The surface that the binder covers is formed by helices and adjoining loops of a TPM domain-containing protein from the bacterial candidate phyla. The binder, an 88-residue miniprotein, meets it mainly through its second helix.

Target sequence: MKFSGLLLKESLKDESVLDSVKITKTEIWNNVKNAVENQPKNWTAIFFEFEGTEDEADIKAEIMSRALRGLWYLNFSGNEKIYVVFPDNKFYKYQKGDKEKRQEAIDYGLTIGIPQDQLDWGE

Starting binder sequence: SQEESMRLVAEEVFAAVEEYMRLVEEFRRGEGSEEEREEARDRLIIKGDVLLLRIELTLKRPGLSEEDRRGLEQRQADIRRIIAELRQ

Here is the predicted structure of the unmutated complex.
Amino acid sequence: MKFSGLLLKESLKDESVLDSVKITKTEIWNNVKNAVENQPKNWTAIFFEFEGTEDEADIKAEIMSRALRGLWYLNFSGNEKIYVVFPDNKFYKYQKGDKEKRQEAIDYGLTIGIPQDQLDWGE
Amino acid sequence: SQEESMRLVAEEVFAAVEEYMRLVEEFRRGEGSEEEREEARDRLIIKGDVLLLRIELTLKRPGLSEEDRRGLEQRQADIRRIIAELRQ
């Protein structure tokens, strides 16, 4: 099963997490208007893919969660499920189209200080 | 061949573990401010977790020799021990 996702290079305490994914595109986003004071204003967007089972994706989400700095998140999805990964051993895994679980993940991001307009992943 | 490919994969993992051990030794020398040392410790825990994942996935693949399997399992044990130490 193929998973694909997006993370910001600046969100990572350590880039070793990228050793286990295929980077498909890198973009530099300059002068990000919704960046907050403890985020840089230029972000490096890394679009990535990996192949694996759902159990392997769960493990990867755990490791990615450990690698995230505070006020950041990342997301990736497979065929049916979405992963939204937050720092400190926290992630949401839910079925595409599940509006209640999406809202739970948004609410959690808000409680840890992520601005609402950054919580905009595509499901 | 599948065996030759898996030999090369194992060699890459062994090299990554060797580099990790070098970084752990640098950390054990105790240089830097308290903040720098906390950050370095956290990064070493993350690097160790990534290596454990790479080894786990490698061990699941067919074509791995028994010698390389044992070497990878030894590195798993070593890395787990280091991570436990770093978390104390």

All structures and outcomes here are computed, with no assay behind them. Each candidate is built from and compared with the current lead, initially the starting design.

## Candidate 1: Asp49Met

The first substitution is Asp49Met, and predicted binding worsens sharply. Binder Asp49, on helix 2, only grazes target Ile63 and Arg66, yet with methionine the complex cannot be modelled reliably. Losing a negative charge near the arginine may be responsible.

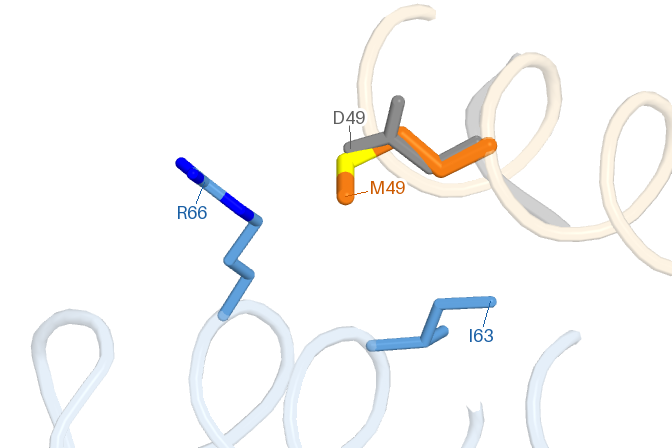
Asp49Met beside target Ile63 and Arg66, with the old side chain gray, the new one orange and target residues blue. Only one of the repeated predictions is pictured each time, with dashes for its possible hydrogen bonds; the text counts only contacts that most of the models share.

## Candidate 2: Lys47Glu

The predicted outcome of Lys47Glu is a large loss of binding. Binder Lys47, on helix 2, rests against target Asp14 and forms a salt bridge with it. Glutamate yields no dependable complex, plausibly because attraction becomes repulsion.

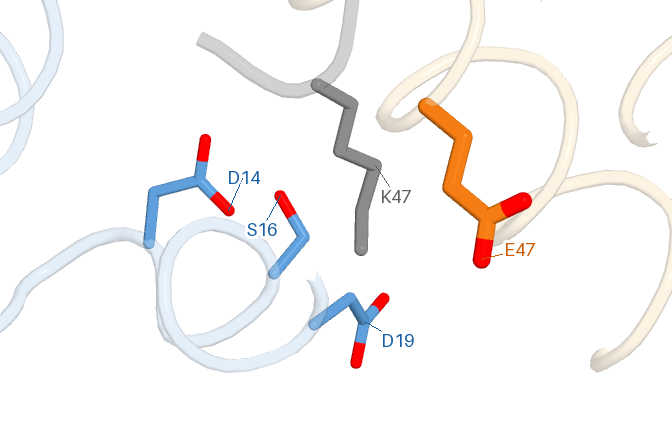
Lys47Glu near target Asp14, Ser16 and Asp19.

## Candidate 3: Glu18Asp and Thr58Ala

Glu18Asp with Thr58Ala probably brings a large loss in predicted affinity. Neither binder residue, on helices 1 and 2 respectively, keeps steady contact with the target, so the contacts do not explain why the variant lacks a credible binding mode.

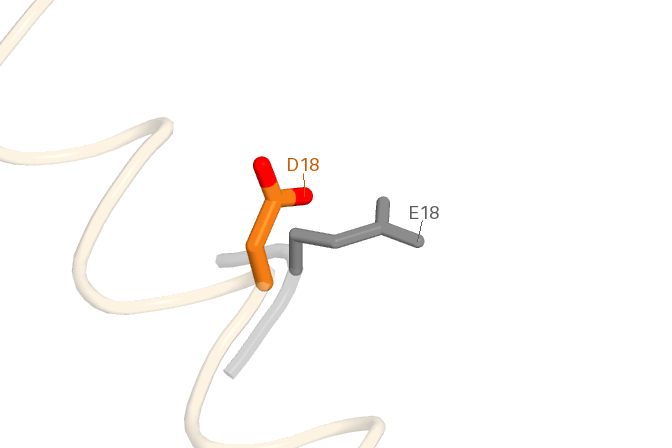
Glu18Asp, with no target residue close enough to draw.

## Candidate 4: Ala40Leu and Asp42Glu

When introduced together, Ala40Leu and Asp42Glu improve predicted binding. Both lie on helix 2. Position 40 has no lasting target contact before or after, while the longer Glu42 preserves the salt bridge to target Lys13. Binder Arg43 loses its hydrogen bond to that lysine's backbone, and binder Ile46 no longer packs against target Arg66.

These changes do not account for the gain, and neither substitution can be credited alone. The pair is carried forward as the current lead.

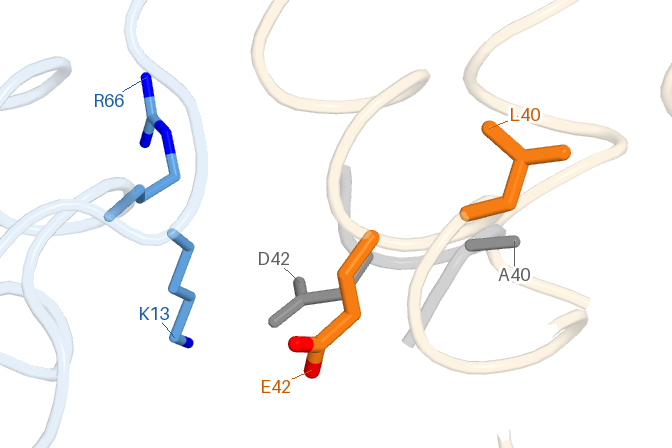
Asp42Glu and Ala40Leu, with target Lys13 and Arg66.

## Candidate 5: Lys47Glu

Lys47Glu is now examined in the new lead, and predicted binding worsens greatly. Here the lysine hydrogen-bonds to target Ser16 as well as pairing with Asp14. Glutamate again leaves no reliable complex, consistent with a need for positive charge.

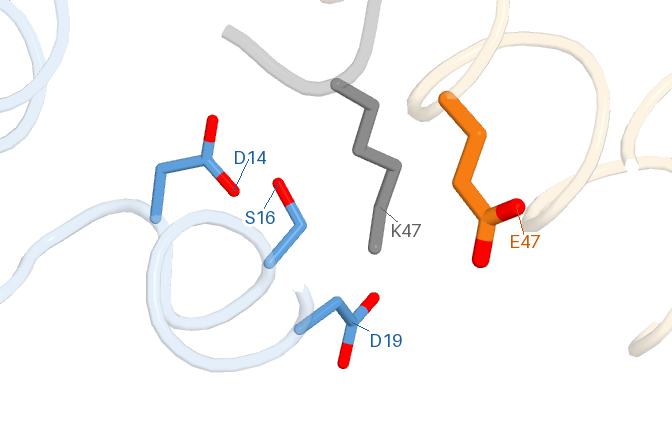
Lys47Glu alongside target Asp14, Ser16 and Asp19.

## Candidate 6: Lys47Asp and Leu57Met

The computed outcome of Lys47Asp with Leu57Met is a severe loss of binding. The pair replaces the lysine serving target Asp14 and Ser16 and, farther along helix 2, a leucine lying against target Glu56. No trustworthy arrangement emerges. Another acid at position 47 is the likely cause, although the methionine's effect is not isolated.

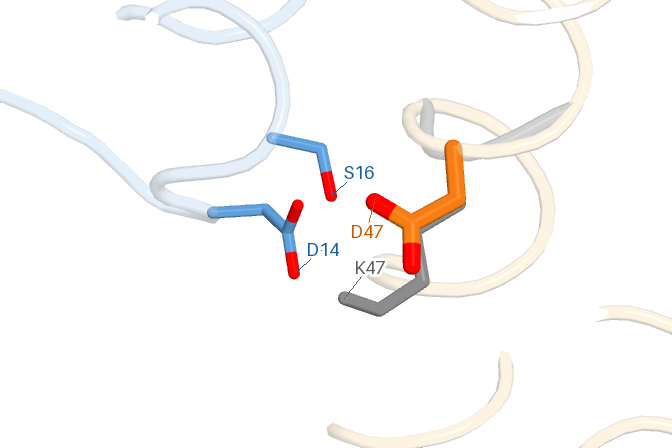
Lys47Asp laid onto the earlier design's pose, with target Asp14 and Ser16.

## Candidate 7: Asp49Glu

Asp49Glu probably causes a steep fall in predicted affinity. In this lead, binder Asp49 lies against target Ile63 and forms a salt bridge with Arg66. Glutamate keeps the charge but gives no dependable complex, perhaps because its extra methylene fits poorly in this particular background.

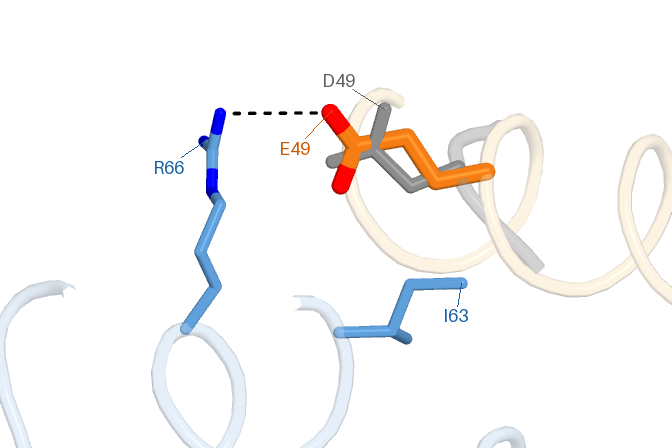
Asp49Glu beside target Ile63 and Arg66.

## Candidate 8: Asp49Tyr and Leu53Ile

When combined, Asp49Tyr and Leu53Ile strongly impair predicted binding. Tyrosine removes the charge that pairs with target Arg66, while isoleucine reshapes a helix 2 side chain nestled against target Ile59 and Ile63. Either could explain why the binder can no longer be placed with confidence.

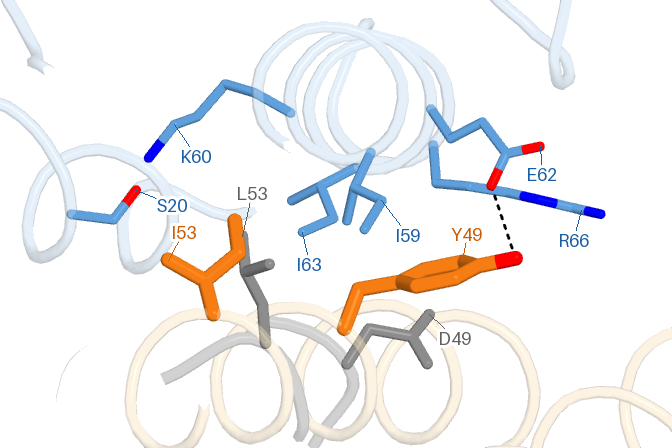
Leu53Ile and Asp49Tyr among target Ser20, Ile59, Lys60, Glu62, Ile63 and Arg66.

## Candidate 9: Glu56Tyr

The next substitution is Glu56Tyr, and predicted binding improves. The binder's Glu56, on helix 2, only brushes target Ile59, and the tyrosine likewise only brushes the target's own Glu56. Binder Lys47 meanwhile loses its hydrogen bond to target Ser16.

The contacts reveal no clear source for the gain, though removing a negative charge near an acidic part of the target may help. This candidate becomes the current lead.

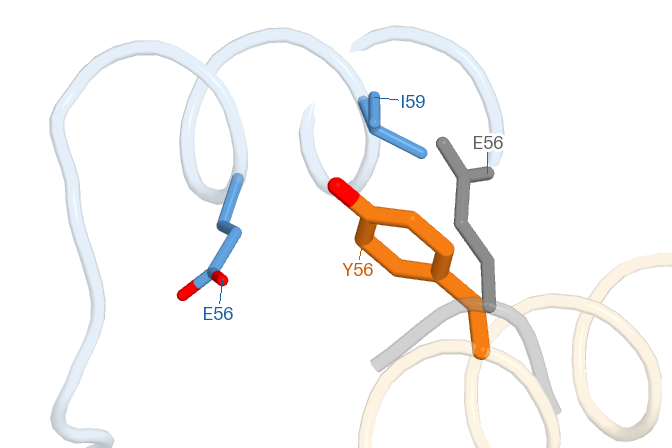
Binder Glu56Tyr near target Glu56 and Ile59.

## Candidate 10: Lys47Leu and Tyr56Glu

The predicted outcome of Lys47Leu with Tyr56Glu is a large loss of binding, with no reliable complex. Leucine cannot form the salt bridge to target Asp14, and glutamate undoes the preceding gain. Because an earlier lead tolerates glutamate at binder position 56, the missing lysine is the stronger suspect.

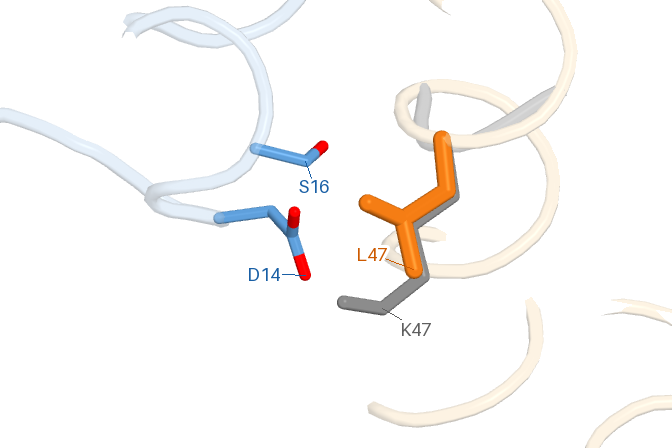
Lys47Leu laid onto the earlier design's pose, with target Asp14 and Ser16.

## Candidate 11: Lys47Tyr

Lys47Tyr probably means a major loss in predicted affinity. The ring settles against target Ser16, giving up both the packing and the salt bridge with Asp14. Binder Arg54 gains packing and a salt bridge with target Asp19, but these apparently cannot compensate. Even without introducing repulsion, removing the lysine seems costly.

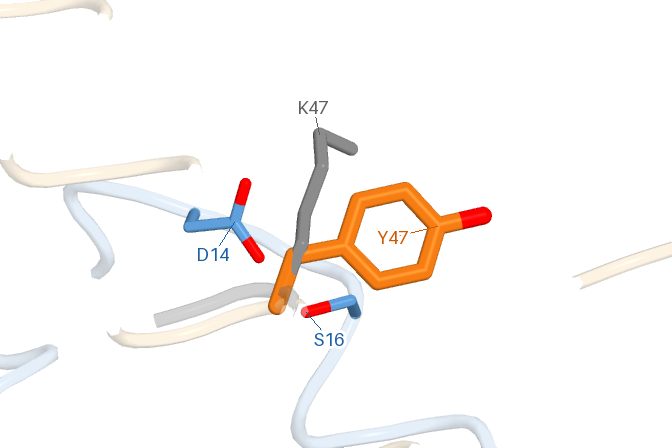
Lys47Tyr beside target Asp14 and Ser16.

## Candidate 12: Arg43Gln

When introduced into the lead, Arg43Gln impairs predicted binding. Binder Arg43, one helical turn from Lys47, supplies a second salt bridge to target Asp14. Glutamine keeps the packing there and adds a hydrogen bond to the backbone of target Lys13, but it is uncharged. The loss is smaller than those at position 47, suggesting a supporting role for this charge.

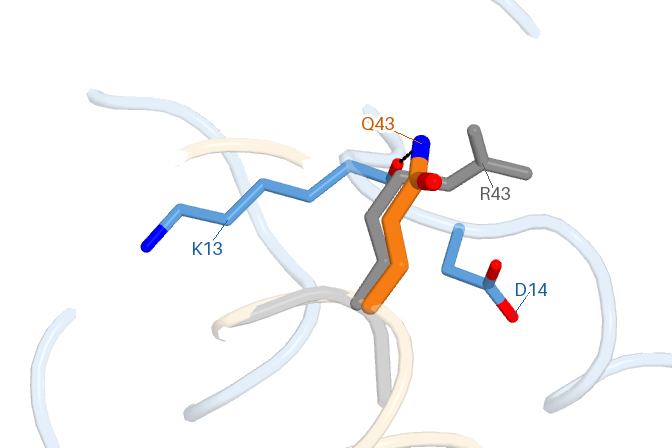
Arg43Gln with target Lys13 and Asp14.

## Candidate 13: Leu57Ile

The substitution considered here is Leu57Ile, and predicted binding improves. Both side chains pack against target Glu56, so the visible differences lie with their neighbours. Binder Leu53 now also reaches target Lys60, while binder Tyr56 hydrogen-bonds to target Asp55 and lies against Ile59.

Isoleucine branches closer to the backbone, which may let this end of helix 2 seat more snugly. The substitution is carried into the current lead.

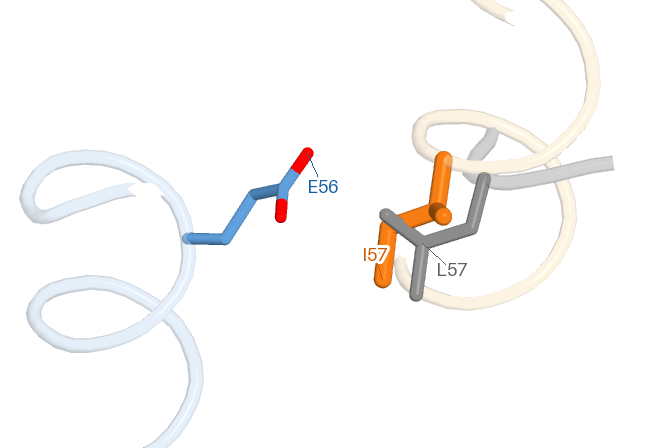
Leu57Ile against target Glu56.

## Candidate 14: Asp49Glu

The computed outcome of Asp49Glu in this lead is no real change in binding. Glutamate retains the contact with target Ile63 and the salt bridge to Arg66, and also packs along that arginine. The contrast with candidate 7 suggests that tolerance depends on the surroundings, which now include binder Tyr56 and Ile57. The lead keeps aspartate.

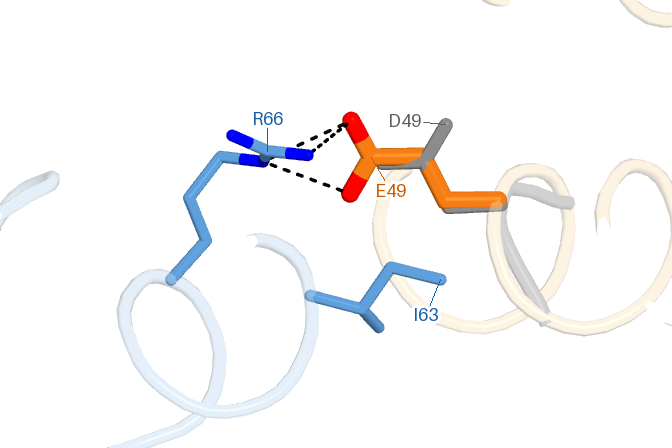
Asp49Glu next to target Ile63 and Arg66.

## Candidate 15: Leu51Ile

Leu51Ile probably makes no real difference to predicted affinity. Although on helix 2, neither side chain touches the target consistently, so the exchange presumably leaves the interface undisturbed. It is not retained.

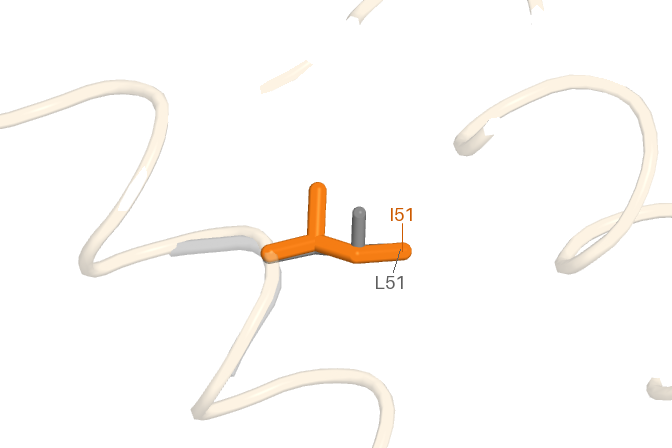
Leu51Ile, with no target residue within drawing range.

## Candidate 16: Ile46Asn and Lys47His

When introduced together, Ile46Asn and Lys47His severely impair predicted binding, leaving no credible complex. Binder Ile46, on helix 2, fits against target Lys13, Asp14 and Ala67, and polar asparagine is probably a poor filler there. Histidine, shorter than lysine and mostly neutral, is unlikely to sustain the salt bridge to Asp14. The two effects cannot be separated.

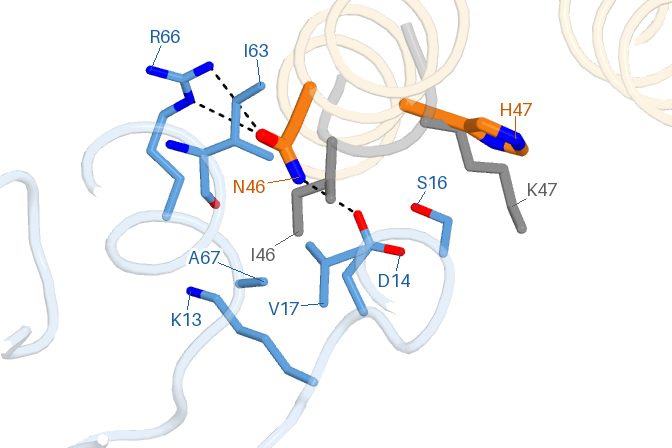
Ile46Asn and Lys47His among target Lys13, Asp14, Ser16, Val17, Ile63, Arg66 and Ala67.

## Candidate 17: Tyr20Phe

The substitution in this candidate is Tyr20Phe, and predicted binding holds. Neither ring, on helix 1, makes sustained contact with the target, so the hydroxyl appears dispensable. The lead is unchanged.

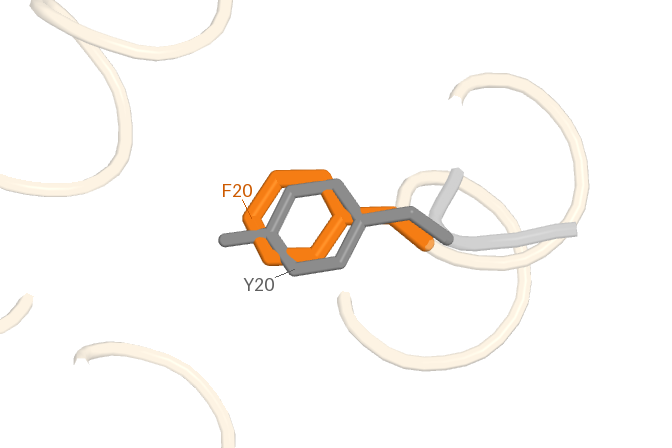
Tyr20Phe, with no target residue near enough to show.

## Candidate 18: Gly30Ala and Arg80Ala

The predicted outcome of Gly30Ala with Arg80Ala is essentially unchanged binding. These binder positions, in a loop and on helix 3, lack steady target contacts before and after, which probably explains the tolerance. Neither substitution is kept.

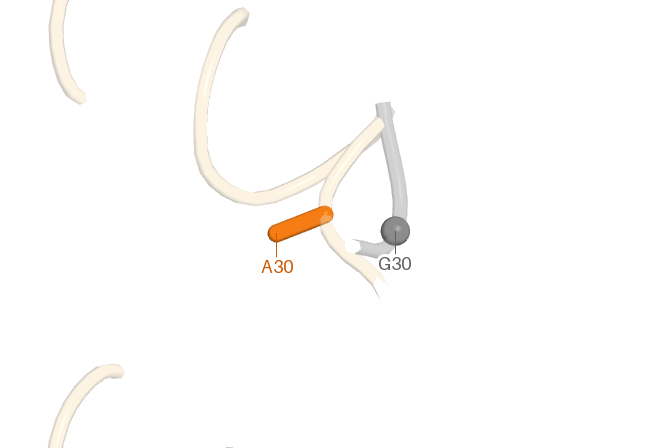
Gly30Ala, with no target residue close enough to appear.

## The final design and the target's preferences

The best design is candidate 13, which carries Ala40Leu, Asp42Glu, Glu56Tyr and Leu57Ile. Its interface is modelled with confidence, and its predicted binding is far better than that of the starting design.

Final binder sequence: SQEESMRLVAEEVFAAVEEYMRLVEEFRRGEGSEEEREELRERLIIKGDVLLLRIYITLKRPGLSEEDRRGLEQRQADIRRIIAELRQ

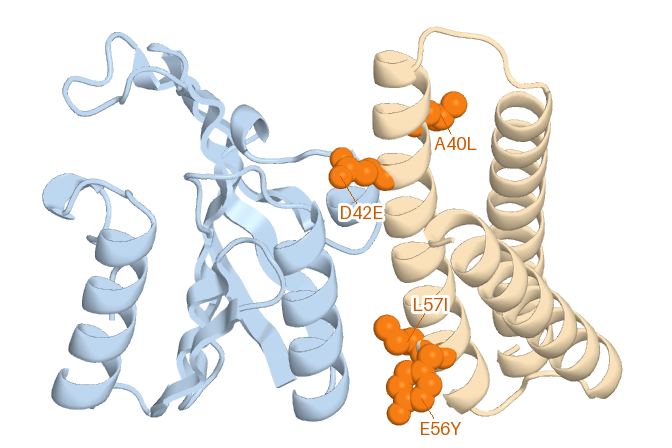
The final complex, with the target pale blue, the binder pale orange and side chains that differ from the start as orange spheres.

The predictions favor a helix with a hydrophobic stripe flanked by complementary charges. Target Asp14 calls for positive side chains at binder positions 43 and, above all, 47, where every candidate lacking lysine fares far worse. Target Arg66 is best met by an acid at position 49, with aspartate more dependable than glutamate.

Binder Ile46, Val50 and Leu53 form the stripe, covering target Ala67, Val17, Ile59 and Ile63, although none is varied alone. At the far end, the predictions favor tyrosine at binder position 56 and isoleucine at 57, with binder Lys60 forming a salt bridge to target Glu56. Binder Arg87 remains near the like-charged target Arg66, a possible liability that is untested.

The changes to avoid are acidic or neutral replacements opposite target Asp14 and bulky uncharged residues at binder position 49. Positions away from the interface often tolerate substitution, but the predicted loss with Glu18Asp and Thr58Ala shows that this cannot be assumed.